Single and paired replacements in a minibinder against a nitroreductase family protein

The target is a nitroreductase family protein from Nocardioides, and the stretch used here may be only one domain of it.

Target sequence: MRSRWSPSVFDATHELGDDQVTRLLQAAQWAPSAGNAQPWRYLVAPRGSRAHQVLVAHLSRGNSGWVPRASVVLLAVAVTEPDAKKPRDPAYAVHDLGQASAHLTLQAHAMGLAAHQFSGFDHDAVAAELGLPEHARLLAGIAVGVRGDPGAVSERDAERDSRERTRRPLAETAFGDAWGTPWPGLTES

Starting minibinder, 66 residues: MDRVERRIEELLELVRDDPEYRSELLSLREVYKDDGHDPKVRENMWKQLEEILADYREMRRRKGLS

Predicted complex (target, then binder):
């Protein structure tokens, strides 16, 4: 039997310095946003903090074995009323949060770190315990750290990692003049 | 030994020949070592352990195992 216990993603002994976390947040800071509203907010939950403990107490089954091992979790929040002078469709706040979080994730990879977003936790419970107001919508967490031991991966973890590397063909996501009609400029054979 | 820690060890023995379930439980045991001092974490883990057991029993039933 080759398979042994192994968290698939993170070294549980790794810690991020405050300057490293700040650089991640700065990458998110430079994302574009509708009307420059900058509606993203991040709750910073390093391993050992109260915020981290609150999150771990509410993780779904699928995330409970791996998320706590990350060096830090950034809880991604969209503020639907970021500028009282220019009311906006809340959908833009969510869209803009996704962009900022993608910048943060790319920055983590540029720093040699691993970053994985997840949503499997009790959002309402975490938001209540961390005091989020009604106009602040907690959407996801971003787990950041260093990859753990790659050689001790269970069959289940290896299968999950394999599925996560697949993508829909571009013809299914890029359309031309009509919805569902693949863009004719795609060059895949 | 509190009930969550005991339950993890009991389930590890139950699923000892099922690598997928064993791997999941070993991961939870490590989380318990780090965060199991928090009663809210233990409460959540208890729920997860019950879900794992129910899933395991259904898998065994579906495959005609005991």

Every structure and every outcome below was computed rather than measured, so any predicted effect on binding could be wrong, and whether any of these designs really binds is unknown.

The first mutant was P19W, made on the starting design, which was the current lead at this point. Pro19 sits in the binder's second helix, where it rested against the target's Met1. The replacement swaps a compact, rigid residue for the largest side chain available. It is expected to hurt badly, so the starting design stayed in the lead. The model did not settle on a believable placement for this mutant, so there are no new contacts to read. A likely reason is size: the wide indole of tryptophan may not fit where proline did.

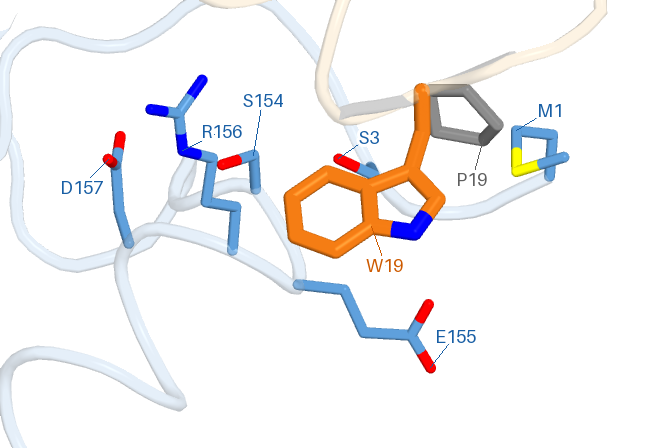
P19W, with the old side chain in gray, the new one in orange and target residues including Met1 and Arg156 in blue; the mutant is laid onto the earlier design's pose. In every panel, a dashed line is a polar contact in that particular model; a bond that most other predictions lack is treated as absent in the text.

Next came S27M, also in the second helix. Ser27 is a small residue, and in the current lead it lay against the target's Gly65. Methionine is longer, more flexible and greasy. By the model, this mutant is far less likely to bind, and it was not kept. Once again no trustworthy placement came out, so the contacts cannot say what failed. The plainest inference is that a side chain as small as serine suits the close approach to glycine, and that methionine is too bulky for it.

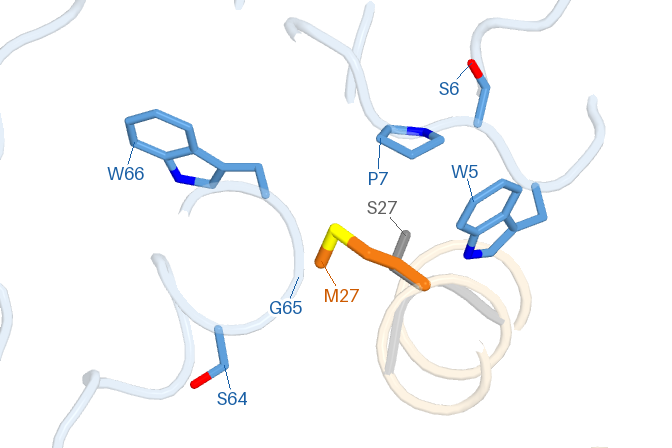
S27M beside the target's Trp5, Pro7, Ser64 and Gly65, with the mutant laid onto the earlier design's pose.

E30Q changed a residue further along the same helix. Glu30 made only glancing contact with the target's Arg69. Glutamine has nearly the same shape as glutamate but carries no charge. The replacement is expected to hurt, though not as severely as the two before it, and the current lead did not change. Gln30 touched Arg69 just as lightly as Glu30 had, so the contacts themselves explain little. The loss of a negative charge near a positively charged arginine is a reasonable guess.

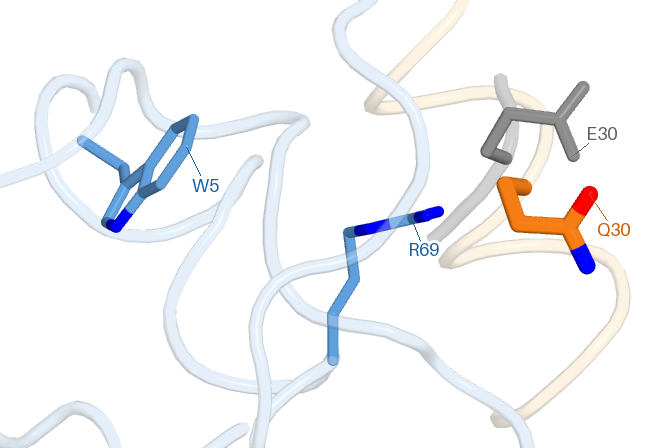
E30Q, shown with the target's Trp5 and Arg69.

The following mutant carried two replacements in the binder's third helix, K40Y and N44M. Lys40 formed a salt bridge with the target's Glu129. Asn44 used its side chain to hydrogen-bond to the backbone of the target's Ala57 and Leu59, and it also packed against Ala57. Together the two changes are expected to hurt a great deal, and neither was carried forward. The model gave no dependable placement for the pair. Tyrosine cannot supply lysine's positive charge, and methionine cannot offer asparagine's hydrogen bonds, so either loss could matter. Because the two were made together, the blame cannot be divided between them.

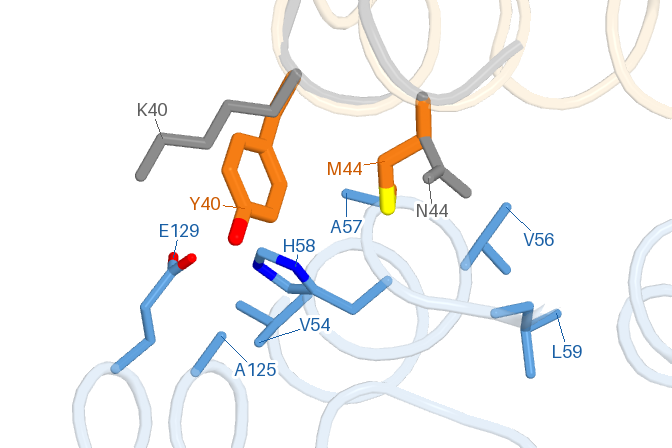
K40Y and N44M near the target's Val56, Ala57, Leu59 and Glu129, with the mutant laid onto the earlier design's pose.

E20G returned to the second helix. Glu20 packed against the target's Arg156, a pairing of opposite charges. Glycine removes the whole side chain. This mutant is much less likely to bind, by the model, and the starting design still led. No reliable placement was found. Glycine takes away the negative charge near Arg156 and also tends to loosen helices, so the damage may lie at the interface, in the binder's own fold, or in both.

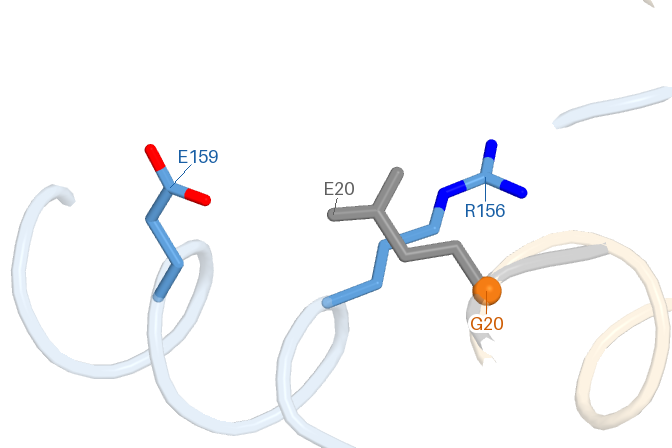
E20G beside the target's Arg156 and Glu159, with the mutant laid onto the earlier design's pose.

D35Y replaced a small, charged residue near the end of the second helix with a large aromatic one. Asp35 had packed against the target's Val56, a greasy neighbour that gives a carboxylate little to work with. The replacement is expected to help, and D35Y was carried forward into a new current lead. Tyr35 kept the contact with Val56, added packing against His52 and Gln53, and formed a hydrogen bond to His52. The likely reason is that tyrosine combines a broad aromatic surface with a polar hydroxyl, which suits a patch that is itself part greasy and part polar.

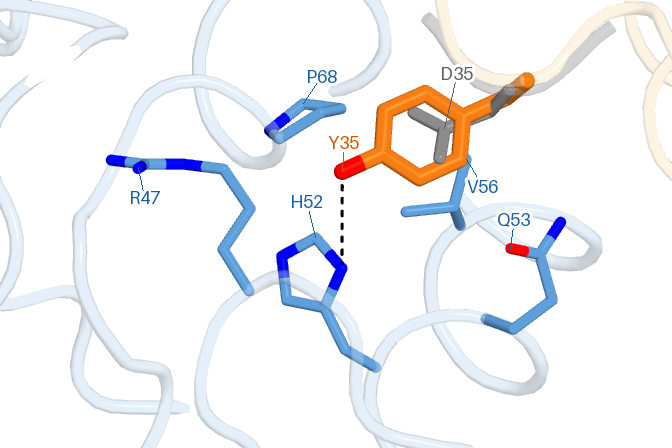
D35Y with the target's His52, Gln53, Val56 and Pro68.

Two replacements in the third helix were then made together on that lead: N44H and Q48K. Asn44 held the backbone of the target's Ala57 and Leu59, as before. Gln48 made side-chain hydrogen bonds to the backbone of Leu59 and to Ser64, and packed against Arg61. The double mutant is less likely to bind, by the model, so both changes were dropped. His44 kept both backbone hydrogen bonds and even packed more widely, reaching His58 and Leu59. Lys48 kept only its packing on Arg61 and lost its hydrogen bonds. That points towards position 48, where lysine also sets one positive charge beside another, but with both changes present this remains an inference.

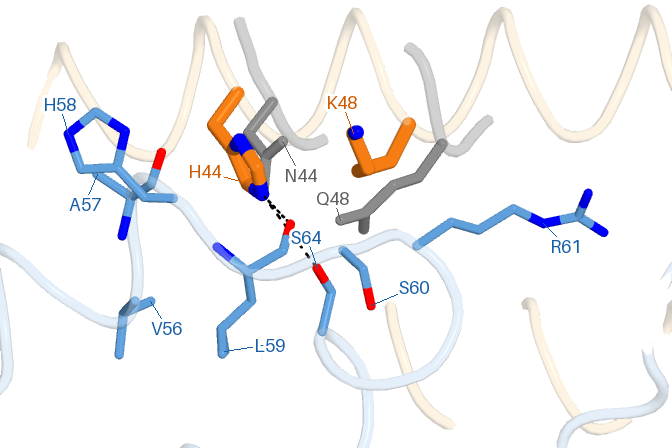
N44H and Q48K near the target's Ala57, Leu59, Arg61 and Ser64.

E24L concerned a residue in the middle of the second helix. In the current lead, Glu24 formed salt bridges with two target arginines, Arg61 and Arg156, and packed against the first. Leucine is of similar bulk but has no charge. The replacement is expected to hurt, and Glu24 was retained. Leu24 turned to the target's Trp5 instead, a sensible partner for a greasy side chain. Both salt bridges were gone, however, and Tyr35 and Asp38 of the binder no longer packed against Gln53. The new greasy contact probably did not make up for the lost charge pairing.

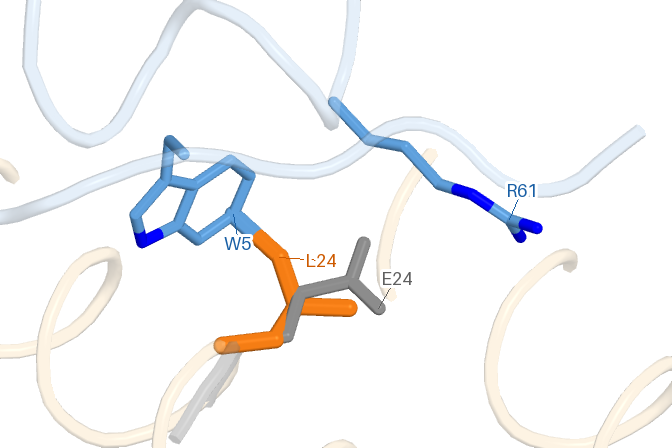
E24L with the target's Trp5 and Arg61, the old binder laid onto the new pose.

E24A tested the same position with a much smaller side chain. The starting contacts were the same: salt bridges from Glu24 to the target's Arg61 and Arg156, and packing on Arg61. This mutant is expected to bind far less well, and the current lead was unchanged. The model could not place it with confidence. Alanine loses the charge, as leucine did, and nearly all of the reach as well, which may be why the predicted harm was larger this time.

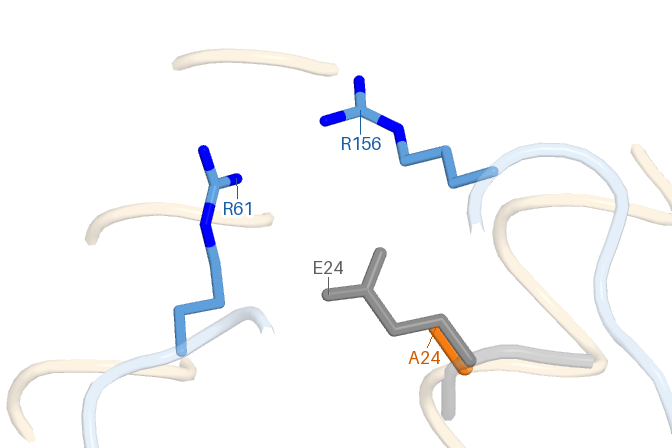
E24A beside the target's Arg61 and Arg156.

The next mutant paired E30D in the second helix with M45Y in the third. Neither Glu30 nor Met45 had a steady contact with the target in the current lead. Aspartate keeps the negative charge on a shorter side chain, while tyrosine brings an aromatic ring and a hydroxyl. The pair is expected to help, and both replacements were carried forward. Asp30 now formed a salt bridge with the target's Arg69. Tyr45 packed against Ser64 and hydrogen-bonded through its side chain to that residue's backbone. Both new contacts make chemical sense, but no mutant separated them, so the gain belongs to the pair.

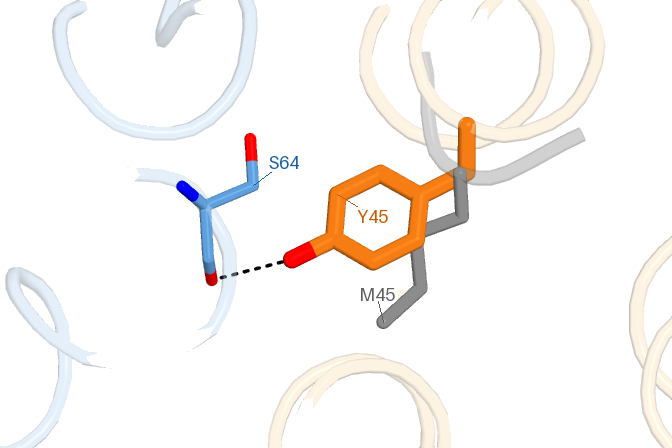
M45Y with the target's Ser64.

E51Y changed a third-helix residue that only grazed the target's Arg61. Tyrosine is larger than glutamate and uncharged. By the model the mutant is less likely to bind, and it was set aside. Tyr51 made no better contact with Arg61 than Glu51 had, and elsewhere the packing of the binder's Glu20 on Arg156 disappeared. The loss of a negative charge close to Arg61 is the likeliest reason, although such a light contact makes this tentative.

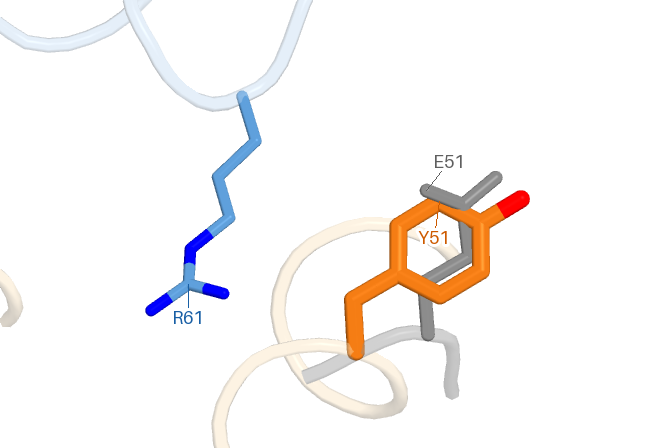
E51Y near the target's Arg61.

Q48N shortened a side chain by one carbon and kept the same amide group. Gln48 hydrogen-bonded to the backbone of the target's Leu59 and to Ser64, and packed against Arg61. The replacement is expected to help, and Asn48 became part of the current lead. It kept the hydrogen bond to Ser64 and the packing on Arg61, but exchanged the bond to the backbone of Leu59 for one to the backbone of Arg61. Around it, the binder's Glu51 and Asp55 now packed against Arg61 and Asn44 reached His58, while Glu24 gave up its packing on Arg61. A shorter polar side chain may simply suit this close spot better.

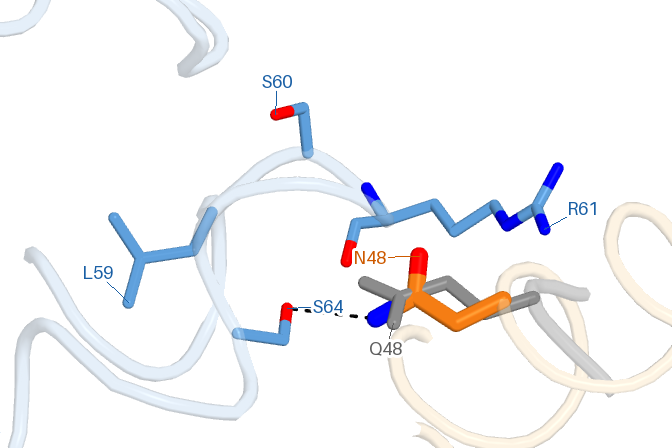
Q48N with the target's Leu59, Ser60, Arg61 and Ser64.

K63R lies near the far end of the third helix, where Lys63 had no steady contact with the target. Arginine preserves the positive charge. The predicted effect was about nil, and the current lead kept its lysine. Arg63 did not reach the target either, which fits an exchange of like for like away from the interface.

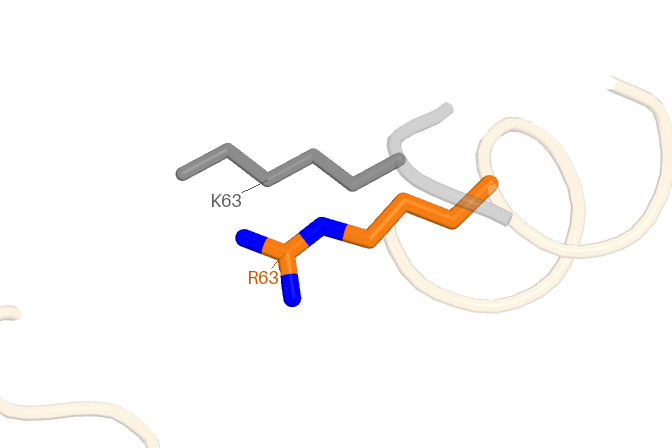
K63R, with no target residue close enough to be drawn.

G36K and D38N were made together in the loop between the second and third helices. Gly36 touched nothing on the target steadily, whereas Asp38 hydrogen-bonded to Gln53. The double mutant is more likely to bind, by the model, and both changes were carried forward. Yet the listed contacts hardly moved: Lys36 still had no steady partner, and Asn38 kept the hydrogen bond to Gln53. The contacts therefore do not explain the gain, and nothing shows which of the two replacements was responsible.

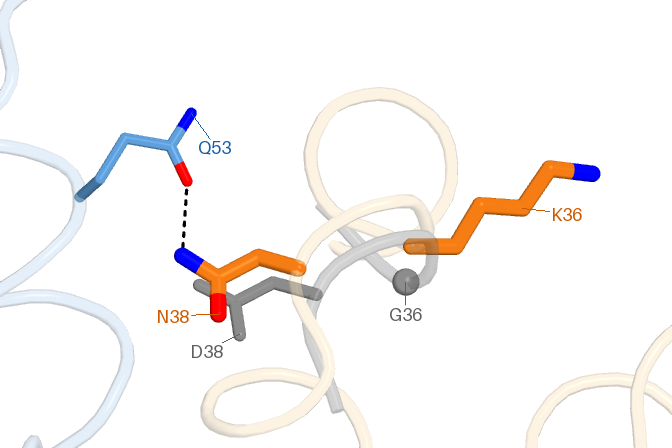
G36K and D38N with the target's Gln53.

E24F came back to position 24 on this newer lead, in which Glu24 packed against the target's Trp5 and formed a salt bridge with Arg61. Phenylalanine is big, aromatic and uncharged. It is expected to hurt badly, so Glu24 remained. Phe24 packed against Gly65 and lost both the salt bridge and the contact with Trp5. Some neighbours compensated, including the binder's Glu51, which formed its own salt bridge with Arg61, but Val31 lost its packing on Gly65. As with leucine and alanine, the missing negative charge is the common thread.

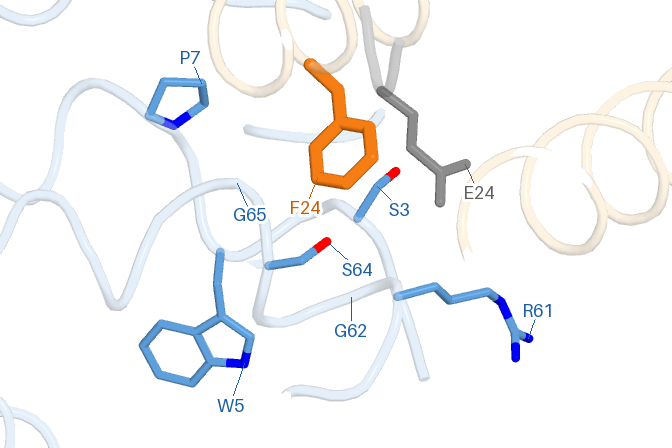
E24F with the target's Trp5, Arg61, Ser64 and Gly65.

I52L exchanged one greasy side chain for another of the same size in the third helix. Ile52 packed against the target's Arg61. The mutant is predicted to bind about as well as the current lead, which was left as it was. Leu52 made the same contact with Arg61, so similar size and greasiness probably account for the lack of change.

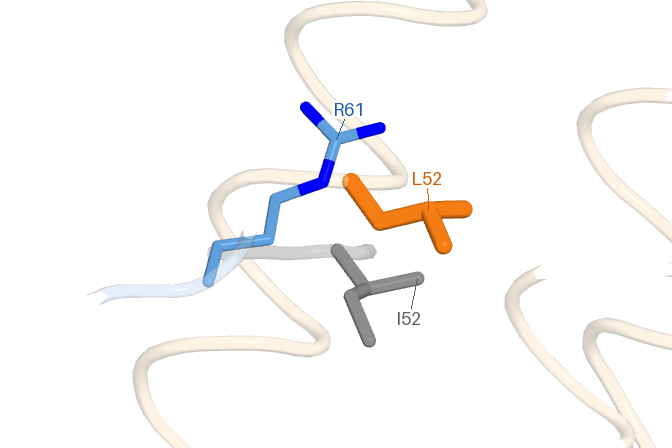
I52L beside the target's Arg61.

Y21Q replaced an aromatic residue in the second helix that just grazed the target's Arg61. Glutamine is smaller and polar. The replacement is expected to hurt, and Tyr21 stayed in place. Gln21 had no steady contact. Glu24 gained a salt bridge with Arg156, but Asn48 lost its hydrogen bond to the backbone of Arg61, and the packing of Asn44 on His58 and of Asp55 on Arg61 went too. Losing the aromatic ring may have disturbed these neighbours, though so slight a contact cannot settle the matter.

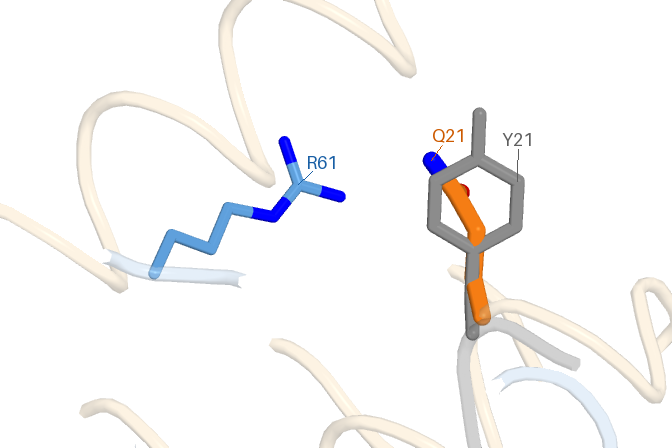
Y21Q near the target's Arg61.

That leaves the G36K and D38N mutant as the overall best. It carries six replacements relative to the start, E30D, D35Y, G36K, D38N, M45Y and Q48N, and is predicted to be far better than the starting design.

Final sequence: MDRVERRIEELLELVRDDPEYRSELLSLRDVYKDYKHNPKVRENYWKNLEEILADYREMRRRKGLS

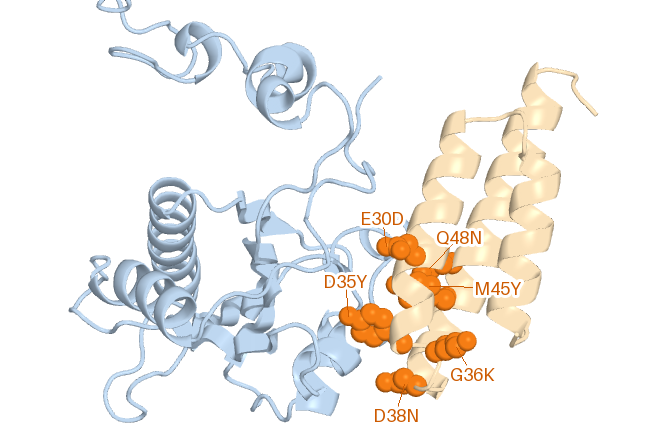
The whole final complex, with the target in pale blue, the binder in pale orange and the side chains that differ from the start as orange spheres.

Taken together, the predictions favor a binder that meets this target's arginines with negative charge. Position 24 makes the strongest case: glutamate pairs with Arg61, and leucine, alanine and phenylalanine were all expected to hurt. Glutamates at 20 and 51 also look worth keeping, as does the untested Asp55, which forms a salt bridge with Arg61. At position 30 the charge seems to matter, since glutamine looked worse, while aspartate reached Arg69 in a mutant that improved alongside M45Y.

Around His52, Gln53 and Val56, the predictions favor a large aromatic side chain with a polar group, as Tyr35 provides. Position 48 calls for a short, uncharged polar residue: asparagine did better than glutamine, and lysine appeared only in a pair that did worse. Asn44 is best kept for its hold on the target's backbone, and Lys40 for its salt bridge with Glu129, although neither was tested alone. Position 52 needs a greasy side chain, and isoleucine or leucine will do. Tyr45 and the loop changes at 36 and 38 are worth keeping, with the credit in each pair unresolved.

What the predictions advise against is bulk at positions 19 and 27, glycine at position 20, and trading a charge that faces an arginine for a greasy contact.